# Designing a minibinder against ribonuclease VapC

The target is VapC, a ribonuclease from a toxin-antitoxin system.

Target sequence: MTERYLADTSALVRFFRGQTGAEWDQAVSSGLVGVCEPVRQEYLRAVGGRPAYYEAAGLLHEIFPYFTVPDSCWTESAALQERLADASRHQSAGPVDLLVAVTATHHKLTVLHADLDYEAIATLTGQPVRRIDKPAG

Starting binder, 71 residues: MSEVKLTEADRARLRRMEEDPEDRAAIEKLQRVVREEFGAEPSDRDYALLARAGRKNLRNVLIAVRRYRGQ

The site is mostly helical. It combines hydrophobic VapC residues (Phe15, Phe16, Val28, Leu59, Ile63) with acidic ones (Asp25, Glu55, Glu62) and neutral polar ones such as Ser29. Both chains happen to have an Ile63.

Every structure and outcome here is a computer prediction, and nothing has been measured in a lab. Each trial makes swaps in the working design, the best binder so far, and is compared with it.

Trial 1. Problem: True or false, R45H/I63K costs the binder some predicted binding? Solution: True, and the modelled loss is large. Binder Arg45 forms a salt bridge with VapC Glu62, and binder Ile63 rests against VapC Phe15. The variant has no reliable pose. Weakening a charge pair and putting lysine against an aromatic ring could each contribute.

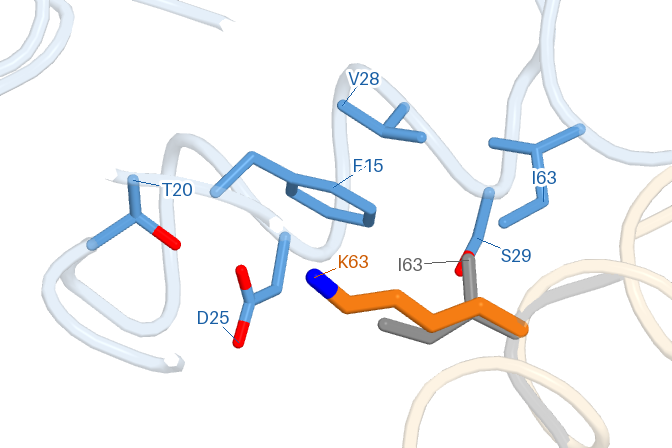
I63K overlaid on the earlier pose near VapC Phe15 and Val28, with the old side chain gray, the new one orange and target residues blue. Throughout, dashed lines are the polar contacts of just the one model drawn; the text counts only contacts that most of the models share.

Trial 2. Problem: Is R59E/Y68R predicted to bind more weakly than the working design, or more strongly? Solution: Much more weakly, by prediction. Binder Arg59 pairs with VapC Asp25 and hydrogen-bonds to Thr20 and the Phe15 backbone, while binder Tyr68 only grazes VapC Glu62. The variant cannot be placed confidently, but glutamate would plausibly repel Asp25, and it cannot donate arginine's hydrogen bonds.

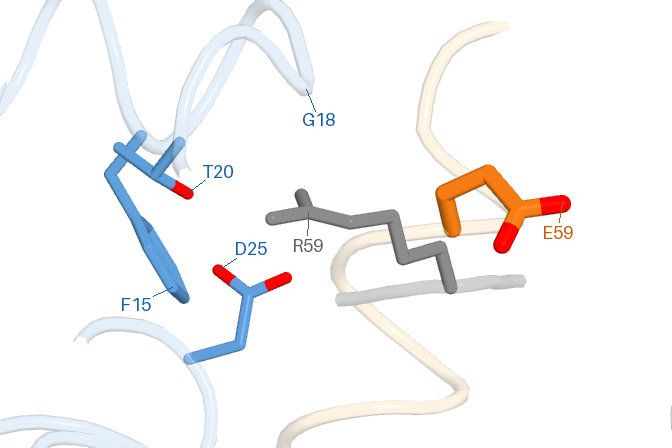
R59E beside VapC Phe15, Thr20 and Asp25.

Trial 3. Problem: True or false, A64F/Y68H is modelled to bind less tightly than the working design? Solution: True, predicted binding is far weaker. Binder Ala64 sits against VapC Glu62, which binder Tyr68 just brushes. A phenyl ring may not fit where a methyl group does, though without a dependable pose the two swaps are hard to tell apart.

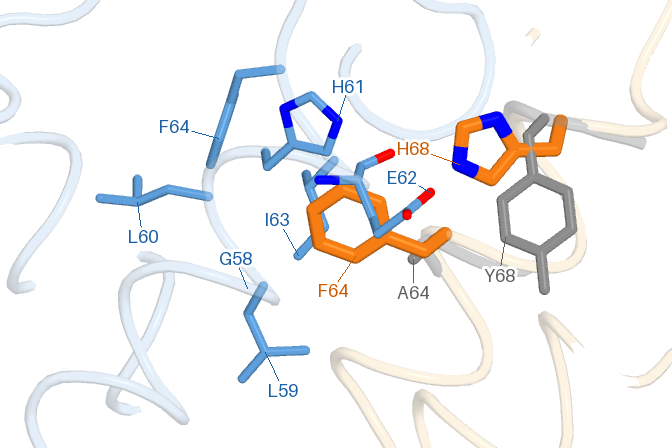
A64F/Y68H overlaid on the earlier pose around VapC His61, Glu62 and Ile63.

Trial 4. Problem: Does predicted binding get better or worse after I63V/R67P? Solution: Much worse, with no convincing complex computed. Binder Ile63 touches VapC Phe15, while binder Arg67 lies across VapC Ser29, Ile63 and Pro65 and hydrogen-bonds to the Glu62 backbone. Proline lacks that reach and probably distorts the binder's fourth helix, and valine offers Phe15 less surface.

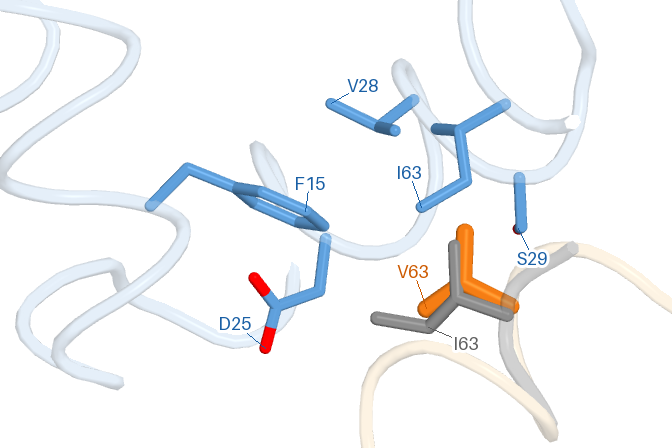
I63V near VapC Phe15, Val28 and Ser29.

Trial 5. Problem: True or false, I63W/R67Y gives up some computed binding? Solution: True, a great deal is predicted to go. Binder Ile63 and Arg67, which cover VapC Phe15, Ser29 and Pro65, both become bulky aromatics, and no trustworthy pose emerges. The rings may crowd the surface, and tyrosine is unlikely to reproduce arginine's bond to the target backbone.

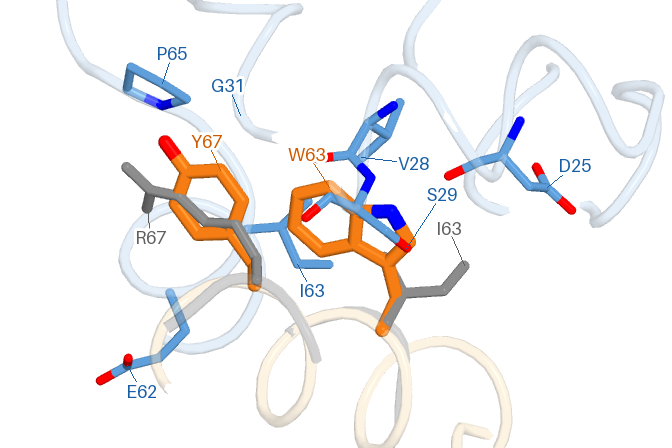
I63W/R67Y overlaid on the earlier pose by VapC Ser29, Glu62, Ile63 and Pro65.

Trial 6. Problem: Is Y68H/G70R expected to bind more weakly or more strongly? Solution: More strongly, by prediction, and it becomes the working design. Where tyrosine hardly met VapC Glu62, binder His68 presses against it and hydrogen-bonds to both its side chain and backbone. Binder Gly70 had no lasting contact, whereas Arg70 hydrogen-bonds to VapC Gln26 and Ser29. Binder Ile63 also picks up Ser29. Both new side chains supply donors to an oxygen-rich surface, so either may help. Histidine's acceptance here also points to A64F as the likelier trouble in trial 3.

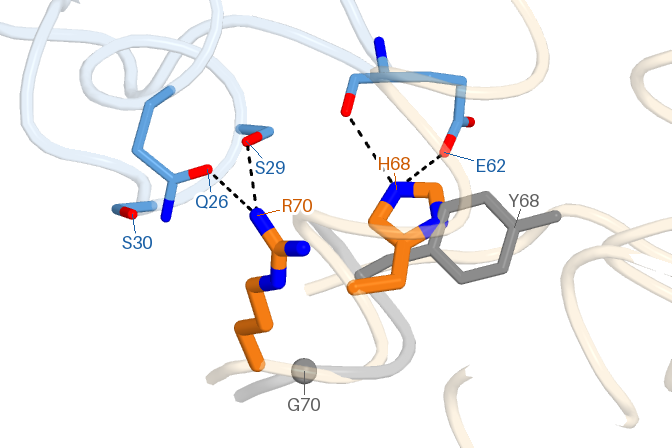
Y68H/G70R with VapC Gln26, Ser29 and Glu62.

Trial 7. Problem: True or false, K56Y/R70N has a looser predicted hold than the working design? Solution: True, the modelled hold loosens. Lys56, in a binder loop, has a salt bridge to VapC Glu55, and tyrosine finds no stable contact in its place. Binder Asn70 bonds to the VapC Ser29 backbone, where arginine reached both Gln26 and Ser29. Binder Arg67 also shifts its backbone partner from VapC Glu62 to Ile63. The lost charge pair and shorter reach may both matter.

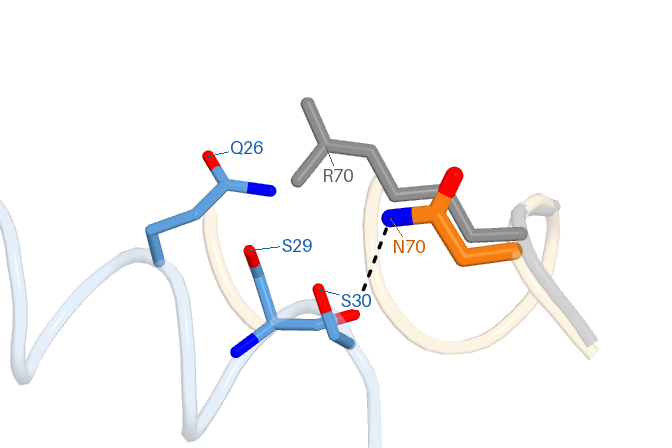
R70N beside VapC Gln26, Ser29 and Ser30.

Trial 8. Problem: Is modelled binding better or worse after L49N/R52Y? Solution: Worse, the prediction says. On the binder's third helix, Asn49 keeps leucine's contact with VapC Glu62 and adds a hydrogen bond, while position 52 skims VapC Glu55 before and after. Elsewhere, binder Ala53 leaves VapC Leu59, and binder Arg67 loses VapC Ile63 and the Glu62 backbone. The new bond apparently fails to repay those losses.

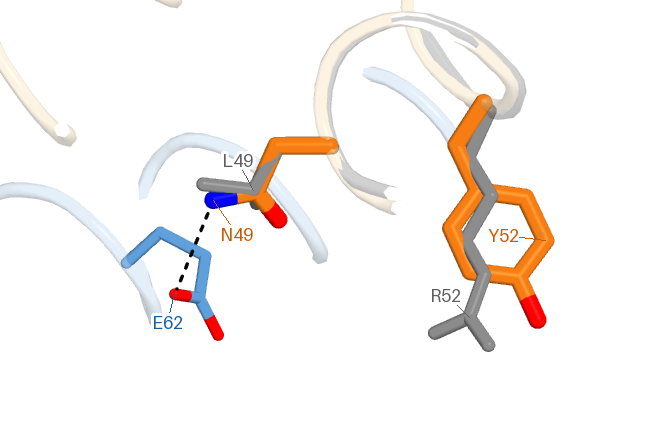
L49N/R52Y with VapC Glu62.

Trial 9. Problem: True or false, I63L/A64F sacrifices predicted binding? Solution: True, computed binding falls sharply. Binder Ile63 meets VapC Phe15 and Ser29, and binder Ala64 meets VapC Glu62, but the variant has no credible pose. Phenylalanine at 64 again accompanies a large loss, suggesting limited room, although leucine's different branching at 63 may contribute.

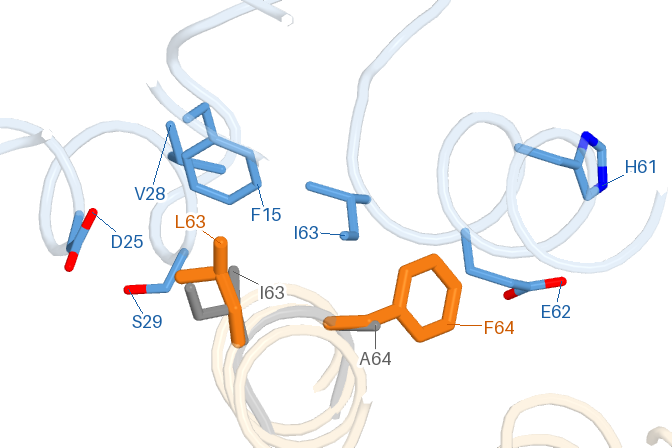
I63L/A64F overlaid on the earlier pose near VapC Phe15, Ser29 and Glu62.

Trial 10. Problem: Does A53N/N60L come out weaker or stronger in predicted binding? Solution: Far stronger, as modelled, and both swaps join the working design. Binder Asn60 touched VapC Phe16 and Leu59, and leucine keeps these while adding VapC Phe15 and Ile63. Binder Asn53 touches Leu59 just as alanine did. Binder Asn57 gains a hydrogen bond to VapC Glu55 and binder Arg66 meets VapC Ser29, though binder Arg70 releases VapC Gln26. Replacing a polar amide with leucine in a hydrophobic patch is the likeliest explanation, but neither swap is tested alone.

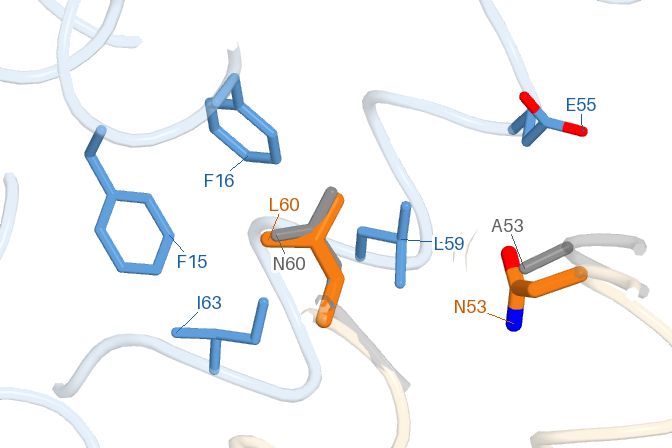
A53N/N60L among VapC Phe15, Phe16, Leu59 and Ile63.

Trial 11. Problem: True or false, R59N/H68K is expected to bind less tightly? Solution: True, far less tightly in the prediction. Binder Arg59 holds VapC Asp25 and the Phe15 backbone, whereas the short, neutral asparagine scarcely reaches Asp25. Binder Lys68 keeps none of histidine's grip on VapC Glu62. Binder Ala64 and Arg67 gain contacts, but Leu49, Asn57 and Leu60 each give something up. Losing two polar anchors probably outweighs the gains.

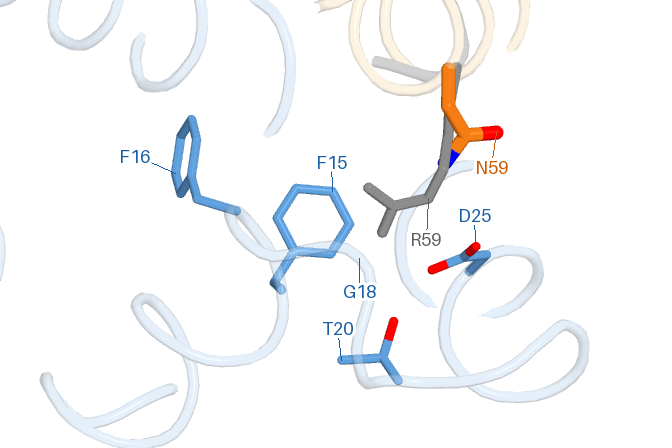
R59N near VapC Phe15, Thr20 and Asp25.

Trial 12. Problem: Would computed binding be better or worse with R59K/H68R? Solution: Much worse, by prediction. Binder Lys59 retains the salt bridge to VapC Asp25 but drops the bond to the Phe15 backbone. Binder Arg68 forms a salt bridge with VapC Glu62 in place of histidine's hydrogen bonds and packing, and binder Asn57 lets go of VapC Glu55. Complementary charge seems insufficient without the matching shape and hydrogen-bond geometry.

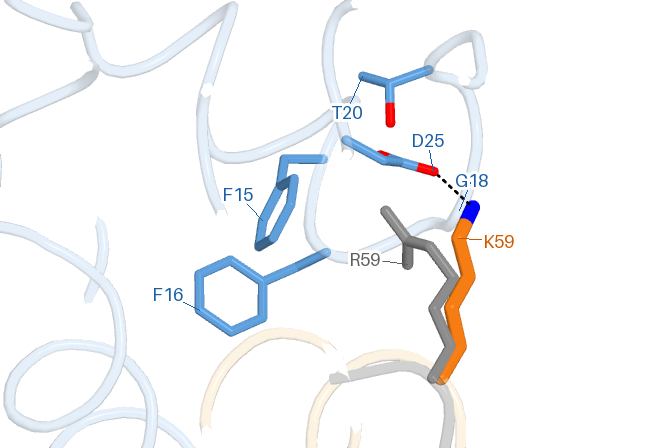
R59K near VapC Phe15, Phe16 and Asp25.

Trial 13. Problem: True or false, R67N/R70H takes away some predicted binding? Solution: True, modelled binding drops. Binder Asn67 stays on VapC Ser29 and bonds to the backbones of VapC Val28 and Ile63, but lacks arginine's packing against that Ile63 and Pro65 and its bond to the Glu62 backbone. Binder His70 leans on VapC Ser30 instead of bonding to Ser29. The long arginines probably span this surface better.

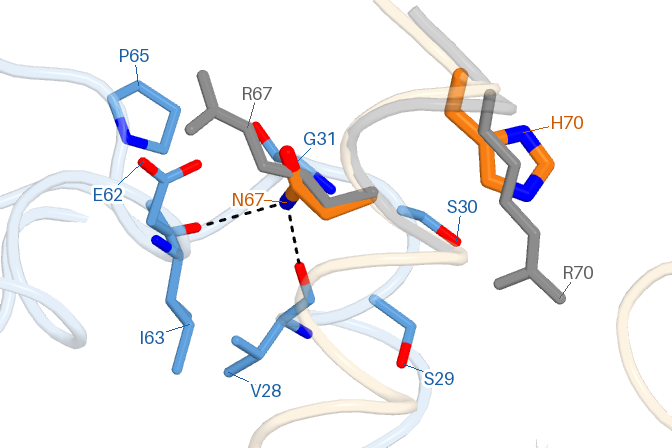
R67N/R70H with VapC Val28, Ser29, Ser30, Ile63 and Pro65.

Trial 14. Problem: Is R52A/I63R predicted to be the weaker binder or the stronger? Solution: Weaker by a wide computed margin. Binder Arg52 has only a glancing contact with VapC Glu55, but binder Ile63 now nestles among VapC Phe15, Asp25, Val28, Ser29 and Ile63. The variant's placement is uncertain. Forcing a long, charged side chain into that partly hydrophobic hollow seems the likelier cause, even with Asp25 nearby.

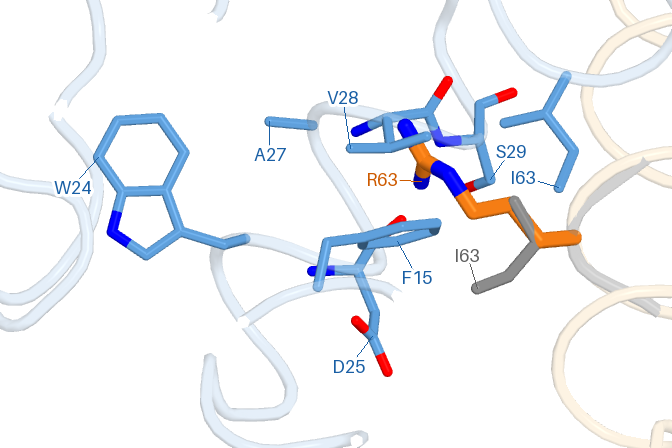
I63R overlaid on the earlier pose among VapC Phe15, Asp25, Val28 and Ser29.

Trial 15. Problem: True or false, L60R/A64K is modelled to hold VapC less tightly? Solution: True, the predicted loss is large. Binder Leu60 covers VapC Phe15, Phe16, Leu59 and Ile63, and binder Ala64 fits against VapC Glu62. No reliable pose remains. Burying arginine's charge is probably costly, and lysine may be too long for position 64 despite the neighbouring acid.

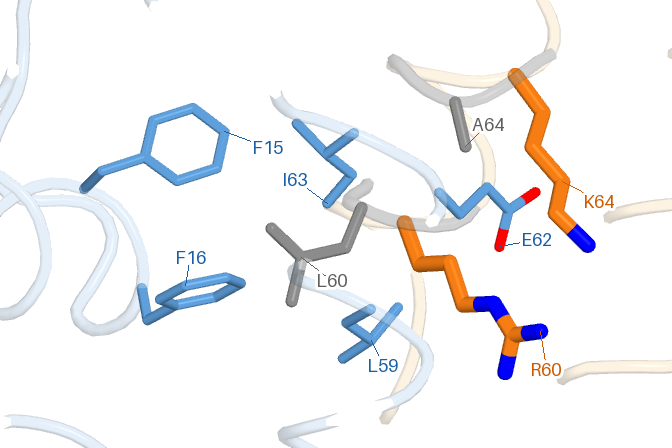
L60R/A64K by VapC Phe15, Phe16, Leu59 and Glu62.

Trial 16. Problem: Does I63T/R66F make predicted binding better or worse? Solution: Worse, as modelled. Binder Thr63 still touches VapC Phe15, Ser29 and Ile63 but no longer Asp25 or Val28. Binder Phe66 lies against Ser29 as arginine did. Binder Arg59 gains a bond to the VapC Phe16 backbone and loses its Asp25 salt bridge. The smaller, more polar threonine may fill the hollow less well.

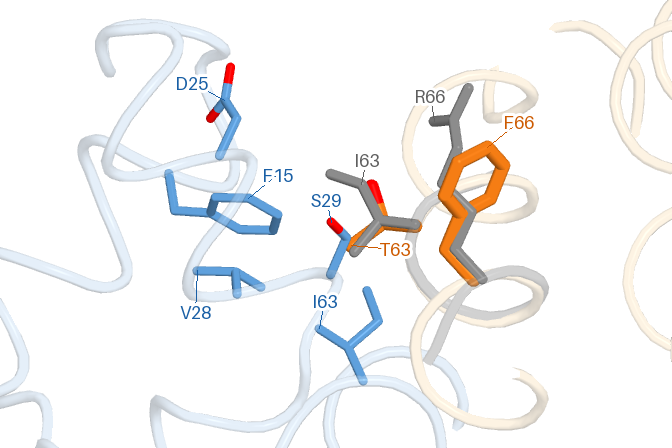
I63T/R66F with VapC Phe15, Asp25, Val28 and Ser29.

Trial 17. Problem: Should we expect N57D/L60F to bind more weakly or more strongly? Solution: Far more weakly, the prediction says. Binder Asn57 hydrogen-bonds to VapC Glu55, whereas aspartate sets one negative charge beside another. Binder Phe60 keeps VapC Phe15, Phe16 and Leu59 but misses VapC Ile63, and binder Arg59 loses the Phe15 backbone. Repulsion and an ill-fitting ring could share the blame.

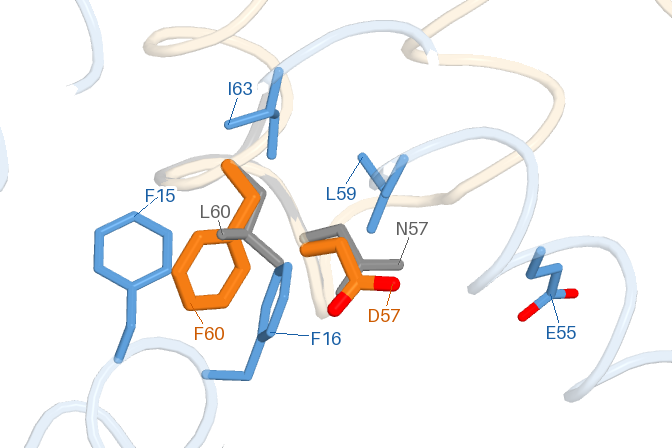
N57D/L60F beside VapC Phe15, Phe16, Glu55 and Leu59.

The best design overall comes from trial 10. It carries A53N/N60L/Y68H/G70R and is predicted to bind far better than the starting binder, with a confidently modelled interface.

Final sequence: MSEVKLTEADRARLRRMEEDPEDRAAIEKLQRVVREEFGAEPSDRDYALLARNGRKNLRLVLIAVRRHRRQ

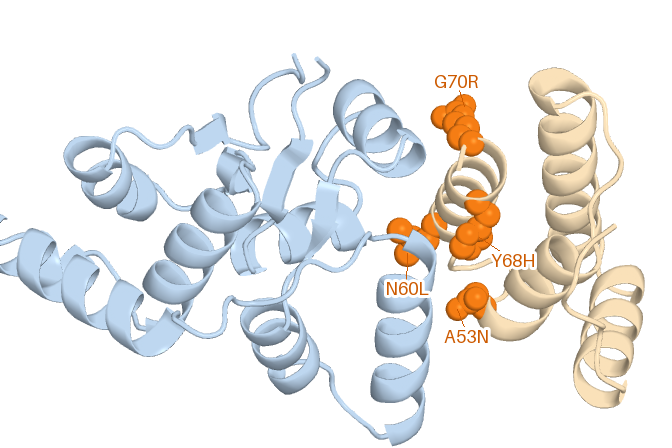
The final complex, with VapC pale blue, the binder pale orange and the side chains changed by A53N/N60L/Y68H/G70R as orange spheres.

The predictions favor a binder whose fourth helix carries most of the interface, with medium-sized aliphatic side chains at its centre. Binder Leu60 covers the patch around VapC Phe15, Phe16 and Leu59, binder Ile63 fills the hollow by VapC Val28, and binder Ala64 stays small against VapC Glu62.

Around that centre, they favor well-placed hydrogen-bond donors. Binder Arg59 engages VapC Asp25 and the Phe15 backbone, binder Arg67 and His68 hold VapC Glu62, and binder Arg70 reaches VapC Ser29. In the binder's loop, positive Lys56 and neutral Asn57 suit VapC Glu55.

Because the swaps come in pairs, these preferences are inferences. On that footing, the predictions argue against charge or aromatic bulk at binder positions 60, 63 and 64, acids facing VapC Asp25 or Glu55, proline within the contact helix, and shorter replacements for the arginines at 59, 67 and 70. They also discourage trading binder Arg59 and His68 for residues that offer only a positive charge.